A minibinder against D,D-heptose 1,7-bisphosphate phosphatase

The binder covered a patch near the C-terminus of D,D-heptose 1,7-bisphosphate phosphatase from Alphaproteobacteria, made up of two helices, the edge of a β-sheet and the adjoining loops. It was a 66-residue minibinder that faced this surface with a helix and a sheet of its own. All structures and outcomes described here were computed by prediction, and none was measured.

Target sequence: MSPAQPTVPAVFLDRDGVLIEDSGYPHREEHLVLIPGAPEAVRRLNALGYLVVIVTNQSGVARGMFSEEQMHRFNDLLVRRLAAKGARIGAVYACPFHADAEDERYRHPDHPDRKPNPGMILRAAADHGIDLSRSYLIGDRQSDLEAARRAGIPGFLFETGNLDAFVRDLIGA

Starting binder: MSKKEKKKIIKKAKKEFEQILEMLKKNGMKLELVSAKLKEKDGEEWLEFSFKRRDRTFKMIFRLGQ

A model of the two together, with the target as the first chain:
């Protein structure tokens, strides 16, 4: 069934290096360290009417460093921590696949969800009625920005500093 | 990648970039282009577009190799 007219503007965010510090393969509670300004940025986007969507490559599952269940628990913890600060994440999309997976269940040579492929963005748009013409991505890696490009939306590079200042200066009125 | 293939990829990337600029303009996000640079490191190449908005610089990156 095709979605009705897509009416929801969205901002897609990478998880590691954008919302939380990238400690390599964060998957335990002690690894959850929010980037400065992350809750404020999400609240700002909420207030501006954007659906905030996390899109994250999680090859740690493919590499056997943690289970898919542990990945989901960690993502749920992040969402709850942000919600406790009034910051709403509307959806989370994670890709546990990798071409070099040690676990055959997660071995795929070029999984459509694995950034730089746009599969998570496109699926989120279908699932939530997202209007991609009013949507943007913020990421910290070239693969994030390439996924945005392939999905036909602007992708902006976040390198360092306060995420809320970045969002305010780029998007906010 | 041949010189001819690279030229096609760069031309396509510039066209896609122009379409993104039009979308941003329609959404009220006027970004002033500051520079467009072809960059290369360790055999990887990309186009880096730098923009100015509200006295802050923002970047978009278009990879040329896969």
């Amino acid at each position: 069934m095709s979605p009705a007219q897509p009416t929801v503007p969205a901002v897609f965010l990478d998880r590691d290096g954008v919302l939380i510090e990238d400690s390599g393969y964060p998957h335990r509670e002690e690894h959850l360290v929010l980037i400065p300004g992350a809750p404020e940025a999400v609240r700002r986007l909420n207030a501006l009417g954007y659906l905030v969507v996390i899109v994250t490559n999680q090859s740690g599952v493919a590499r056997g460093m943690f289970s898919e269940e542990q990945m989901h628990r960690f993502n749920d913890l992040l969402v709850r921590r942000l919600a406790a600060k009034g910051a709403r994440i509307g959806a989370v999309y994670a890709c546990p696949f990798h071409a070099d997976a040690e676990d055959e269940r997660y071995r795929h040579p070029d999984h459509p969800d694995r950034k730089p492929n746009p599969g998570m963005i496109l699926r989120a748009a279908a699932d939530h009625g997202i209007d991609l013409s009013r949507s943007y991505l913020i990421g910290d890696r070239q693969s994030d920005l390439e996924a945005a490009r392939r999905a036909g939306i602007p992708g902006f590079l976040f390198e360092t500093g306060n995420l809320d200042a970045f969002v305010r200066d780029l998007i906010g009125a | 990648m041949s010189k001819k293939e690279k030229k096609k990829i760069i031309k396509k990337a510039k066209k896609e970039f122009e379409q993104i600029l039009e979308m941003l303009k329609k959404n009220g996000m006027k970004l002033e282009l500051v520079s467009a640079k072809l960059k290369e490191k360790d055999g990887e190449e990309w186009l880096e577009f730098s923009f100015k908005r509200r006295d802050r610089t923002f970047k978009m990156i278009f990879r040329l190799g896969q």

The binder's helix lay over target Pro154, while its third strand ran alongside target Leu157. Below, every swap is in the binder, and residues numbered above 66 belong to the target.

1. The first mutant was Trp46→Phe/Ile61→Phe/Phe62→Tyr/Gln66→Arg. Trp46 had packed against Gln142, Ile61 against Gln142, Leu145 and Leu157, and Phe62 against Arg149, while Gln66 only grazed the target. The predicted effect on affinity was detrimental. The three new rings kept the same partners, but binder Arg63 lost its backbone hydrogen bond to Arg149 and approached the like-charged Arg150. No single swap could be blamed.

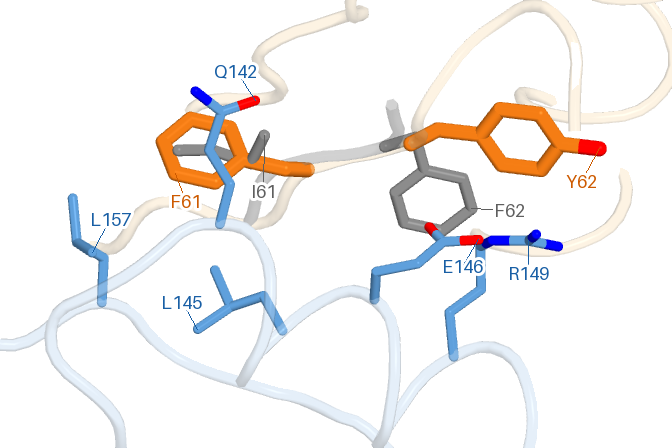
Ile61→Phe and Phe62→Tyr beside target Gln142, Leu145, Arg149 and Leu157, with old side chains gray, new ones orange and target residues blue. Here and below, any dashes link polar atoms that lie close in one sampled model; some don't hold up in repeat predictions, and the text doesn't count them.

2. Arg53→Tyr replaced a second-strand residue that packed on Leu170 and hydrogen-bonded to its backbone. It would seem that this swap left predicted affinity lower. Tyrosine kept the packing but lost the bond. Arginine's long, positively charged side chain probably suited the exposed carbonyls at the end of this target helix better.

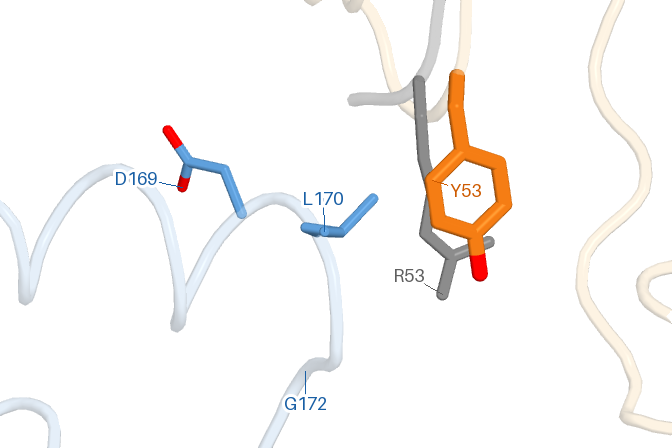
Arg53→Tyr near target Asp169, Leu170 and Gly172.

3. Arg56→Lys/Lys59→Arg/Ile61→Ala/Arg63→Met altered the third strand. Arg56 had packed on Phe166 and formed a salt bridge with Asp169. Lys59 had paired backbones with Leu157 and bridged to Glu159, Ile61 had rested by Leu145, and Arg63 had lain against Gln142 and Glu146. As far as modelled binding went, the combination was neutral. Lys56 lost the salt bridge and Ala61 most of its contact, whereas Arg59 kept lysine's interactions and Met63 added a backbone bond to Glu146. Gains may have offset losses.

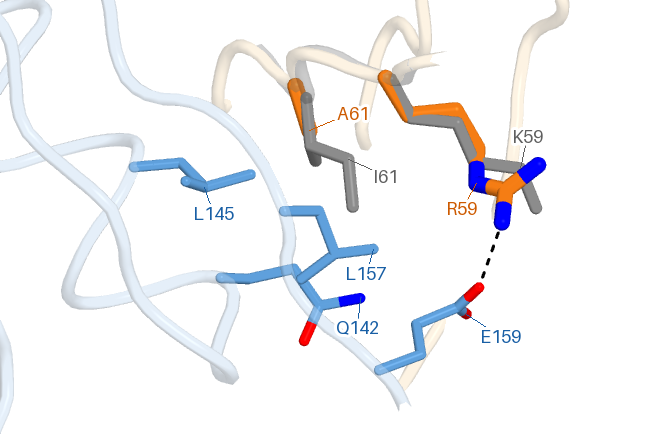
Lys59→Arg and Ile61→Ala with target Gln142, Leu145, Leu157 and Glu159.

4. Lys7→Glu reversed a charge on the binder's helix, at a residue with no lasting target contact. No effect on affinity was expected. Glutamate also stayed clear of the target, so the charge presumably lay too far away to matter.

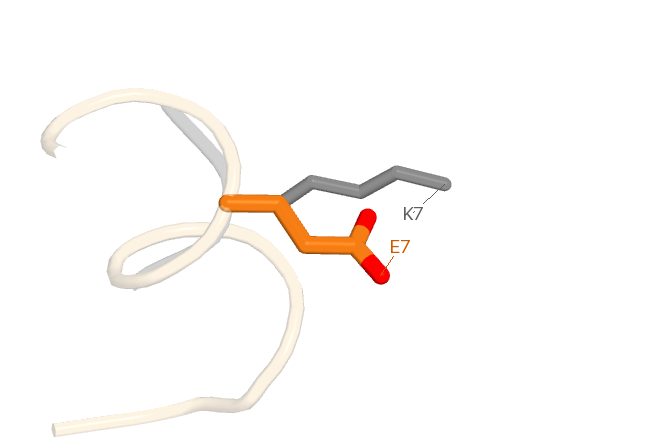
Lys7→Glu, with no target residue near enough to be drawn.

5. Arg53→Met returned to the arginine that bonded to the Leu170 backbone. The swap appeared to lower predicted affinity. Like tyrosine, methionine packed on Leu170 without the hydrogen bond, suggesting that a long, flexible chain was insufficient without its polar tip.

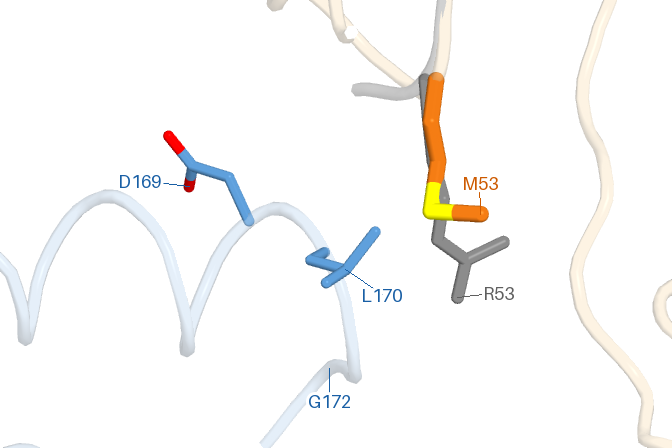
Arg53→Met near target Asp169, Leu170 and Gly172.

6. The next mutant was Met23→Phe/Arg54→Leu/Phe58→Trp/Arg63→Asp. Met23 had touched Ser133 and Pro154, Arg54 had bonded to the Arg168 backbone, Phe58 had nestled among Phe166, Asp169 and Leu170, and Arg63 had packed on Gln142 and Glu146. For predicted binding, the set was strongly detrimental. The binder could not be placed reliably, so its contacts were unknown. Crowding by the larger rings, or repulsion between Asp63 and Glu146, may have contributed.

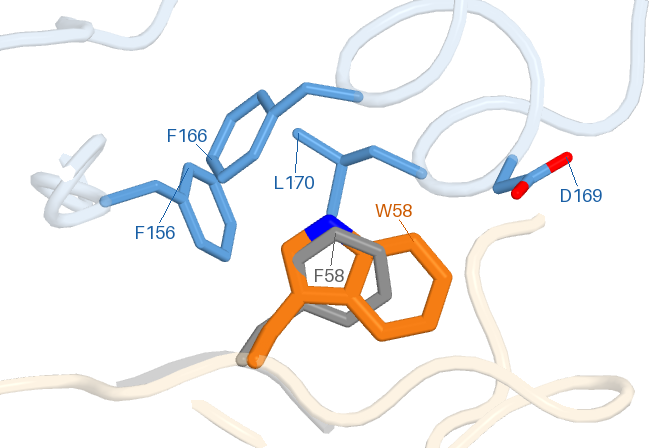
Phe58→Trp among target Phe156, Phe166, Asp169 and Leu170.

7. Phe62→Asn exchanged the ring lying against Arg149 for a small amide. The computed effect on affinity was negligible. Asparagine still packed on Arg149, and contacts along the binder's helix were reshuffled. An aromatic ring was apparently not required here.

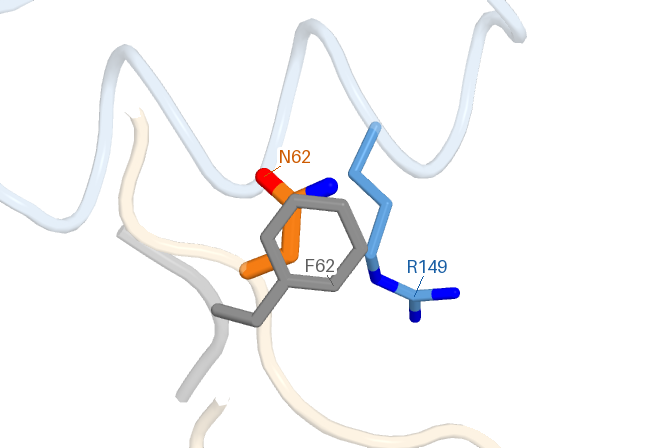
Phe62→Asn beside target Arg149.

8. Glu16→Asp/Arg56→Lys/Lys59→Ala/Ile61→Asn changed the three residues that formed salt bridges with Arg149, Asp169 and Glu159, respectively, and the isoleucine by Leu145. It would seem that predicted affinity stayed about where it was. Only the bridge to Arg149 survived, but Asn61 hydrogen-bonded to Gln142 and Ala59 kept the backbone pairing with Leu157. That pairing may have mattered more than the side chain at 59.

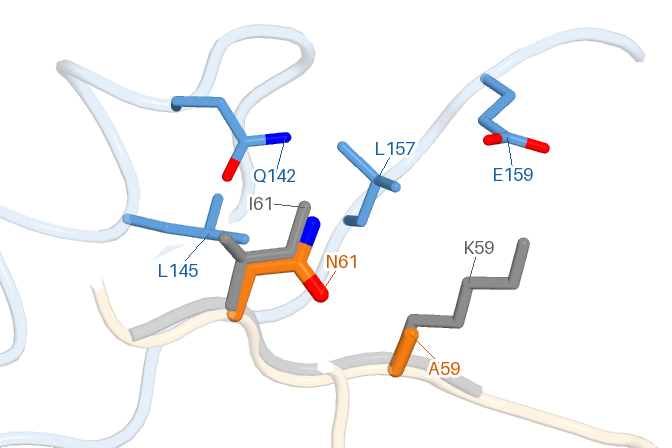
Lys59→Ala and Ile61→Asn with target Gln142, Leu145, Leu157 and Glu159.

9. Asn27→Glu replaced a helix residue that hydrogen-bonded to Tyr136 and the Ser133 backbone and packed on Arg134. As far as modelled binding went, it was detrimental. Glutamate lost both bonds and merely rested against Arg134, without a salt bridge. The site probably needed the amide's ability to donate a hydrogen bond, which a carboxylate lacks.

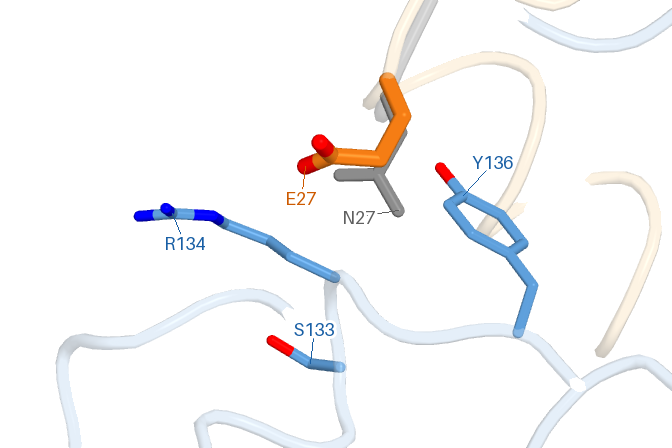
Asn27→Glu with target Ser133, Arg134 and Tyr136.

10. Met29→Leu altered a loop residue that packed on Tyr136 and Leu170. Little effect on affinity was expected. Leucine kept Tyr136 and traded Leu170 for Phe156, so either nonpolar side chain seemed to fit this hydrophobic patch.

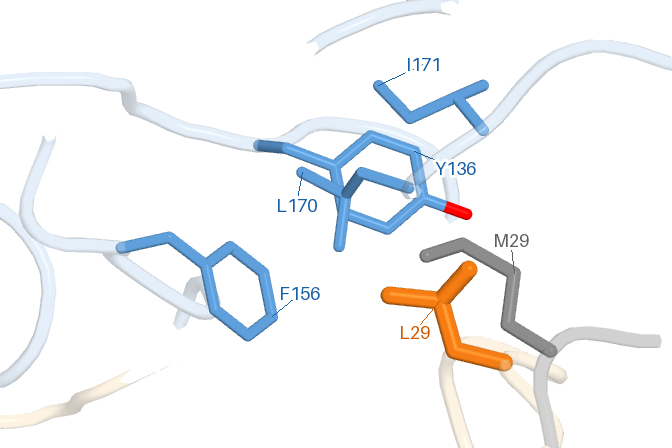
Met29→Leu among target Tyr136, Phe156, Leu170 and Ile171.

11. Glu16→Asp/Arg56→Tyr/Ile61→Arg/Phe62→Glu changed the salt-bridge partners of Arg149 and Asp169, along with the residues packed on Leu145 and Arg149. The mutant appeared to have much lower predicted affinity. Asp16 disengaged, Tyr56 packed without a salt bridge, Arg61 lost Leu157, and Glu62 only packed on Arg149. Losing both bridges while placing a charge against Leu145 may have been too costly.

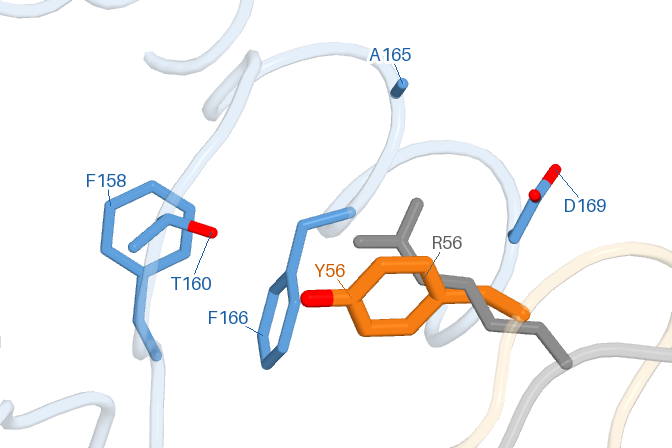
Arg56→Tyr near target Ala165, Phe166 and Asp169.

12. In Met23→Leu/Met29→His/Glu44→Gln/Ile61→His, the old methionines had covered Ser133, Pro154, Tyr136 and Leu170, Glu44 had brushed Gln142, and Ile61 had reached Leu145 and Leu157. For predicted binding, the combination was strongly detrimental. Leu23 lost Pro154, His29 bonded to Tyr136 but left Leu170, Gln44 made no steady contact, and His61 lost Leu157. Poorer cover of the nonpolar surface was a plausible cause.

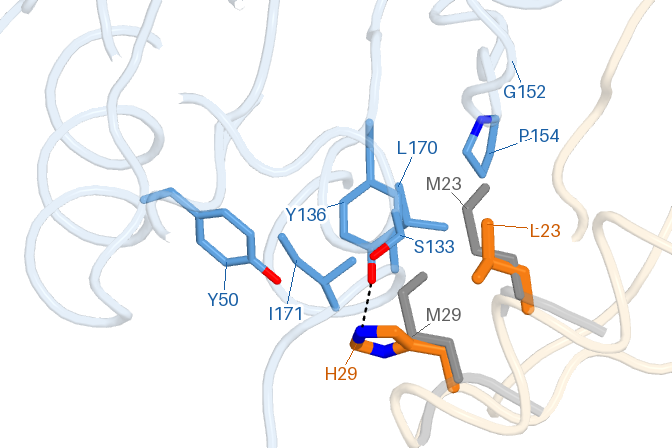
Met23→Leu and Met29→His with target Ser133, Tyr136, Pro154 and Leu170.

13. Ile61→Met changed only the residue packed on Gln142, Leu145 and Leu157. The computed effect on affinity was negligible. Methionine retained just Leu145, so touching all three was apparently unnecessary.

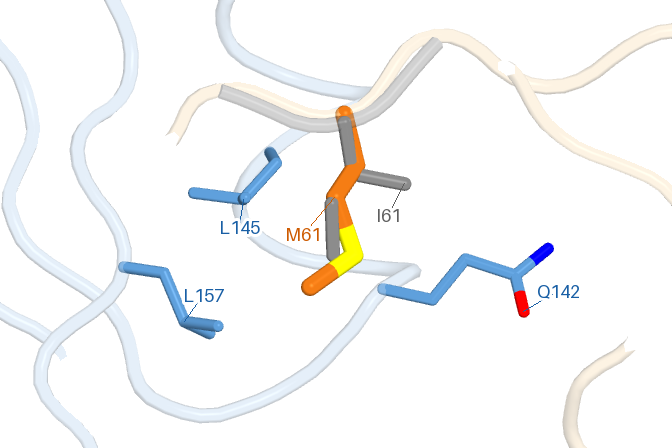
Ile61→Met with target Gln142, Leu145 and Leu157.

14. Glu16→Asp, this time alone, shortened the helix residue that formed a salt bridge with Arg149. It would seem that the swap left predicted affinity higher, and the mutant became the best design so far. The bridge persisted, and binder Ile20 reached Ile153, Leu31 reached Leu170 and Arg63 gained a backbone bond to Glu146, although Arg53 and Arg54 lost some packing. The shorter acid may have let the binder settle more snugly, an advantage that the accompanying swaps in mutants 8 and 11 could have masked.

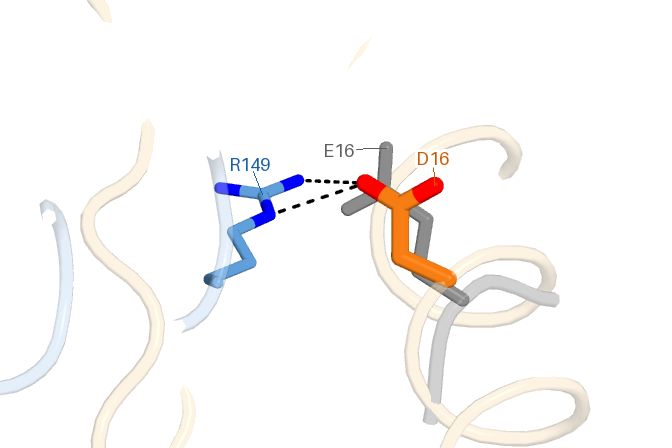
Glu16→Asp beside target Arg149.

15. Arg54→Ser/Ile61→Met/Phe62→Arg/Arg63→Leu was built on the Asp16 design. There Arg54 skimmed the target's C-terminal end, Ile61 packed on Gln142 and Leu145, Phe62 lay on Arg149, and Arg63 made backbone bonds to Glu146 and Arg149. As far as modelled binding went, the set was strongly detrimental. Ser54 lost contact, Met61 kept only Leu145, Leu63 lost both bonds, and the Asp16 salt bridge disappeared. Arg62 sat against the like-charged Arg149, a possible but unproven source of the disruption.

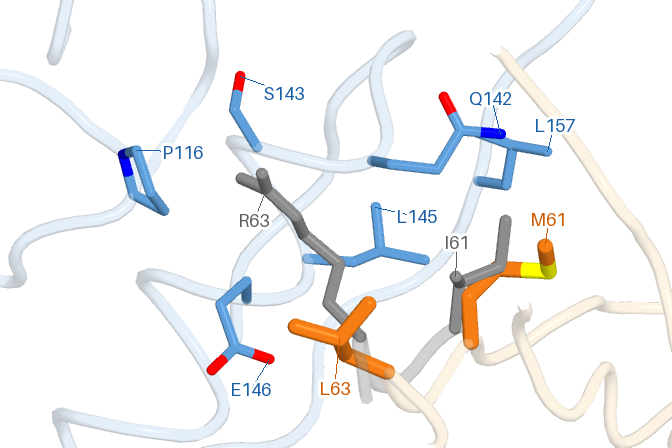
Ile61→Met and Arg63→Leu near target Gln142, Leu145, Glu146 and Leu157.

16. Ala13→Leu/Arg56→Ser/Phe58→Gln/Lys59→Leu was also made on the Asp16 design. Ala13 had grazed Arg149, Arg56 and Lys59 had bridged to Asp169 and Glu159, and Phe58 had packed on Phe166 and Leu170. The predicted effect on affinity was severely detrimental, and no dependable bound arrangement emerged. Since mutant 8 had tolerated losing both bridges, suspicion fell on the missing Phe58 ring, though that swap was never tested alone.

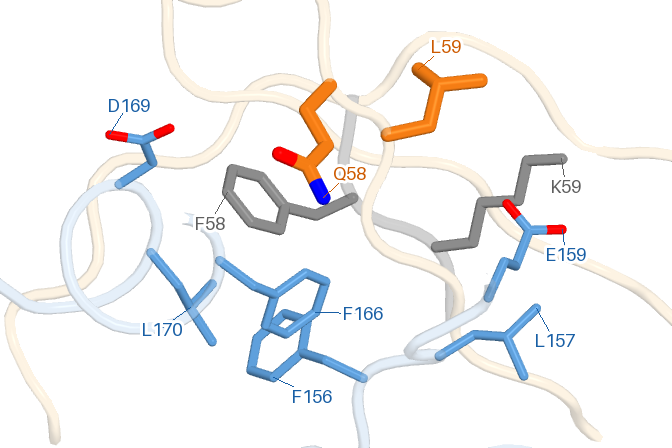
Phe58→Gln and Lys59→Leu, laid onto the earlier design's pose, with target Leu157, Glu159, Phe166 and Leu170.

17. Ile20→Ala/Leu24→Met/Arg63→Leu/Gln66→Arg again started from the Asp16 design. Ile20 had packed on Ile153 and Pro154, Leu24 on Pro154, and Arg63 on Glu146, while Gln66 was free. These swaps appeared to raise predicted affinity, and all were kept. Ala20 gave up most of its contact and Arg66 remained free, but Met24 added Phe156. Leu63 packed on Gln142 and Glu146 and, unlike in mutant 15, preserved both backbone bonds. Better nonpolar packing may have helped, although no swap could be credited individually.

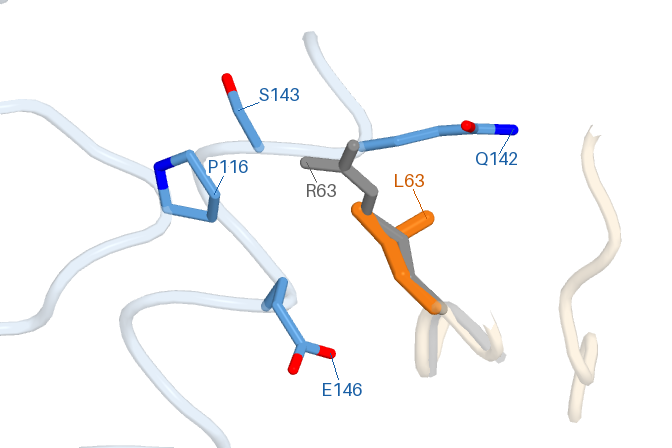
Arg63→Leu with target Pro116, Gln142, Ser143 and Glu146.

The best design overall was mutant 17, carrying Glu16→Asp/Ile20→Ala/Leu24→Met/Arg63→Leu/Gln66→Arg. It was predicted to bind better than the starting design, and its interface was modelled with confidence.

Final binder: MSKKEKKKIIKKAKKDFEQALEMMKKNGMKLELVSAKLKEKDGEEWLEFSFKRRDRTFKMIFLLGR

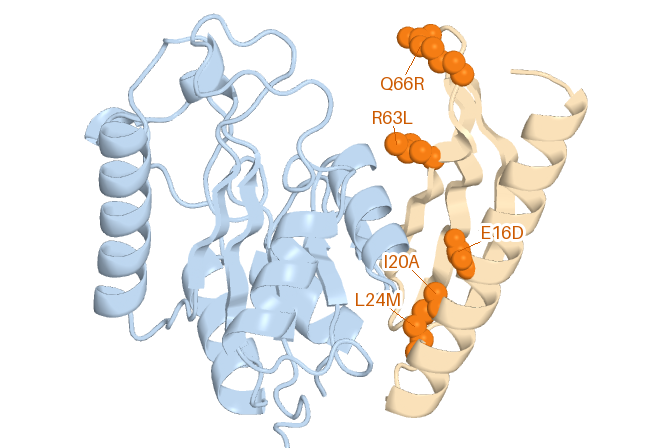
The final complex, with the target pale blue, the binder pale orange and side chains that differ from the start shown as orange spheres.

The predictions favored a nonpolar center with well-placed polar groups around it. Binder Met23, Met24, Met29, Leu31, Phe58 and Met60 covered target Tyr136, Pro154, Phe156, Phe166 and Leu170, while the backbones of binder residues 59 and 63 bonded to Leu157, Glu146 and Arg149. At the rim, single swaps supported aspartate at 16 facing Arg149, asparagine at 27 facing the Ser133 backbone, and arginine at 53 facing the carbonyls at the end of the target's last helix. Leucine was tolerated at 29, methionine at 61 and asparagine at 62.

The clearest things to avoid were swaps that cost positions 27 and 53 their hydrogen bonds. On weaker evidence, drawn from combined swaps, the predictions also disfavored replacing Phe58, putting rings or a charge at 61, placing a charge at 62, and setting an acid at 63 beside Glu146.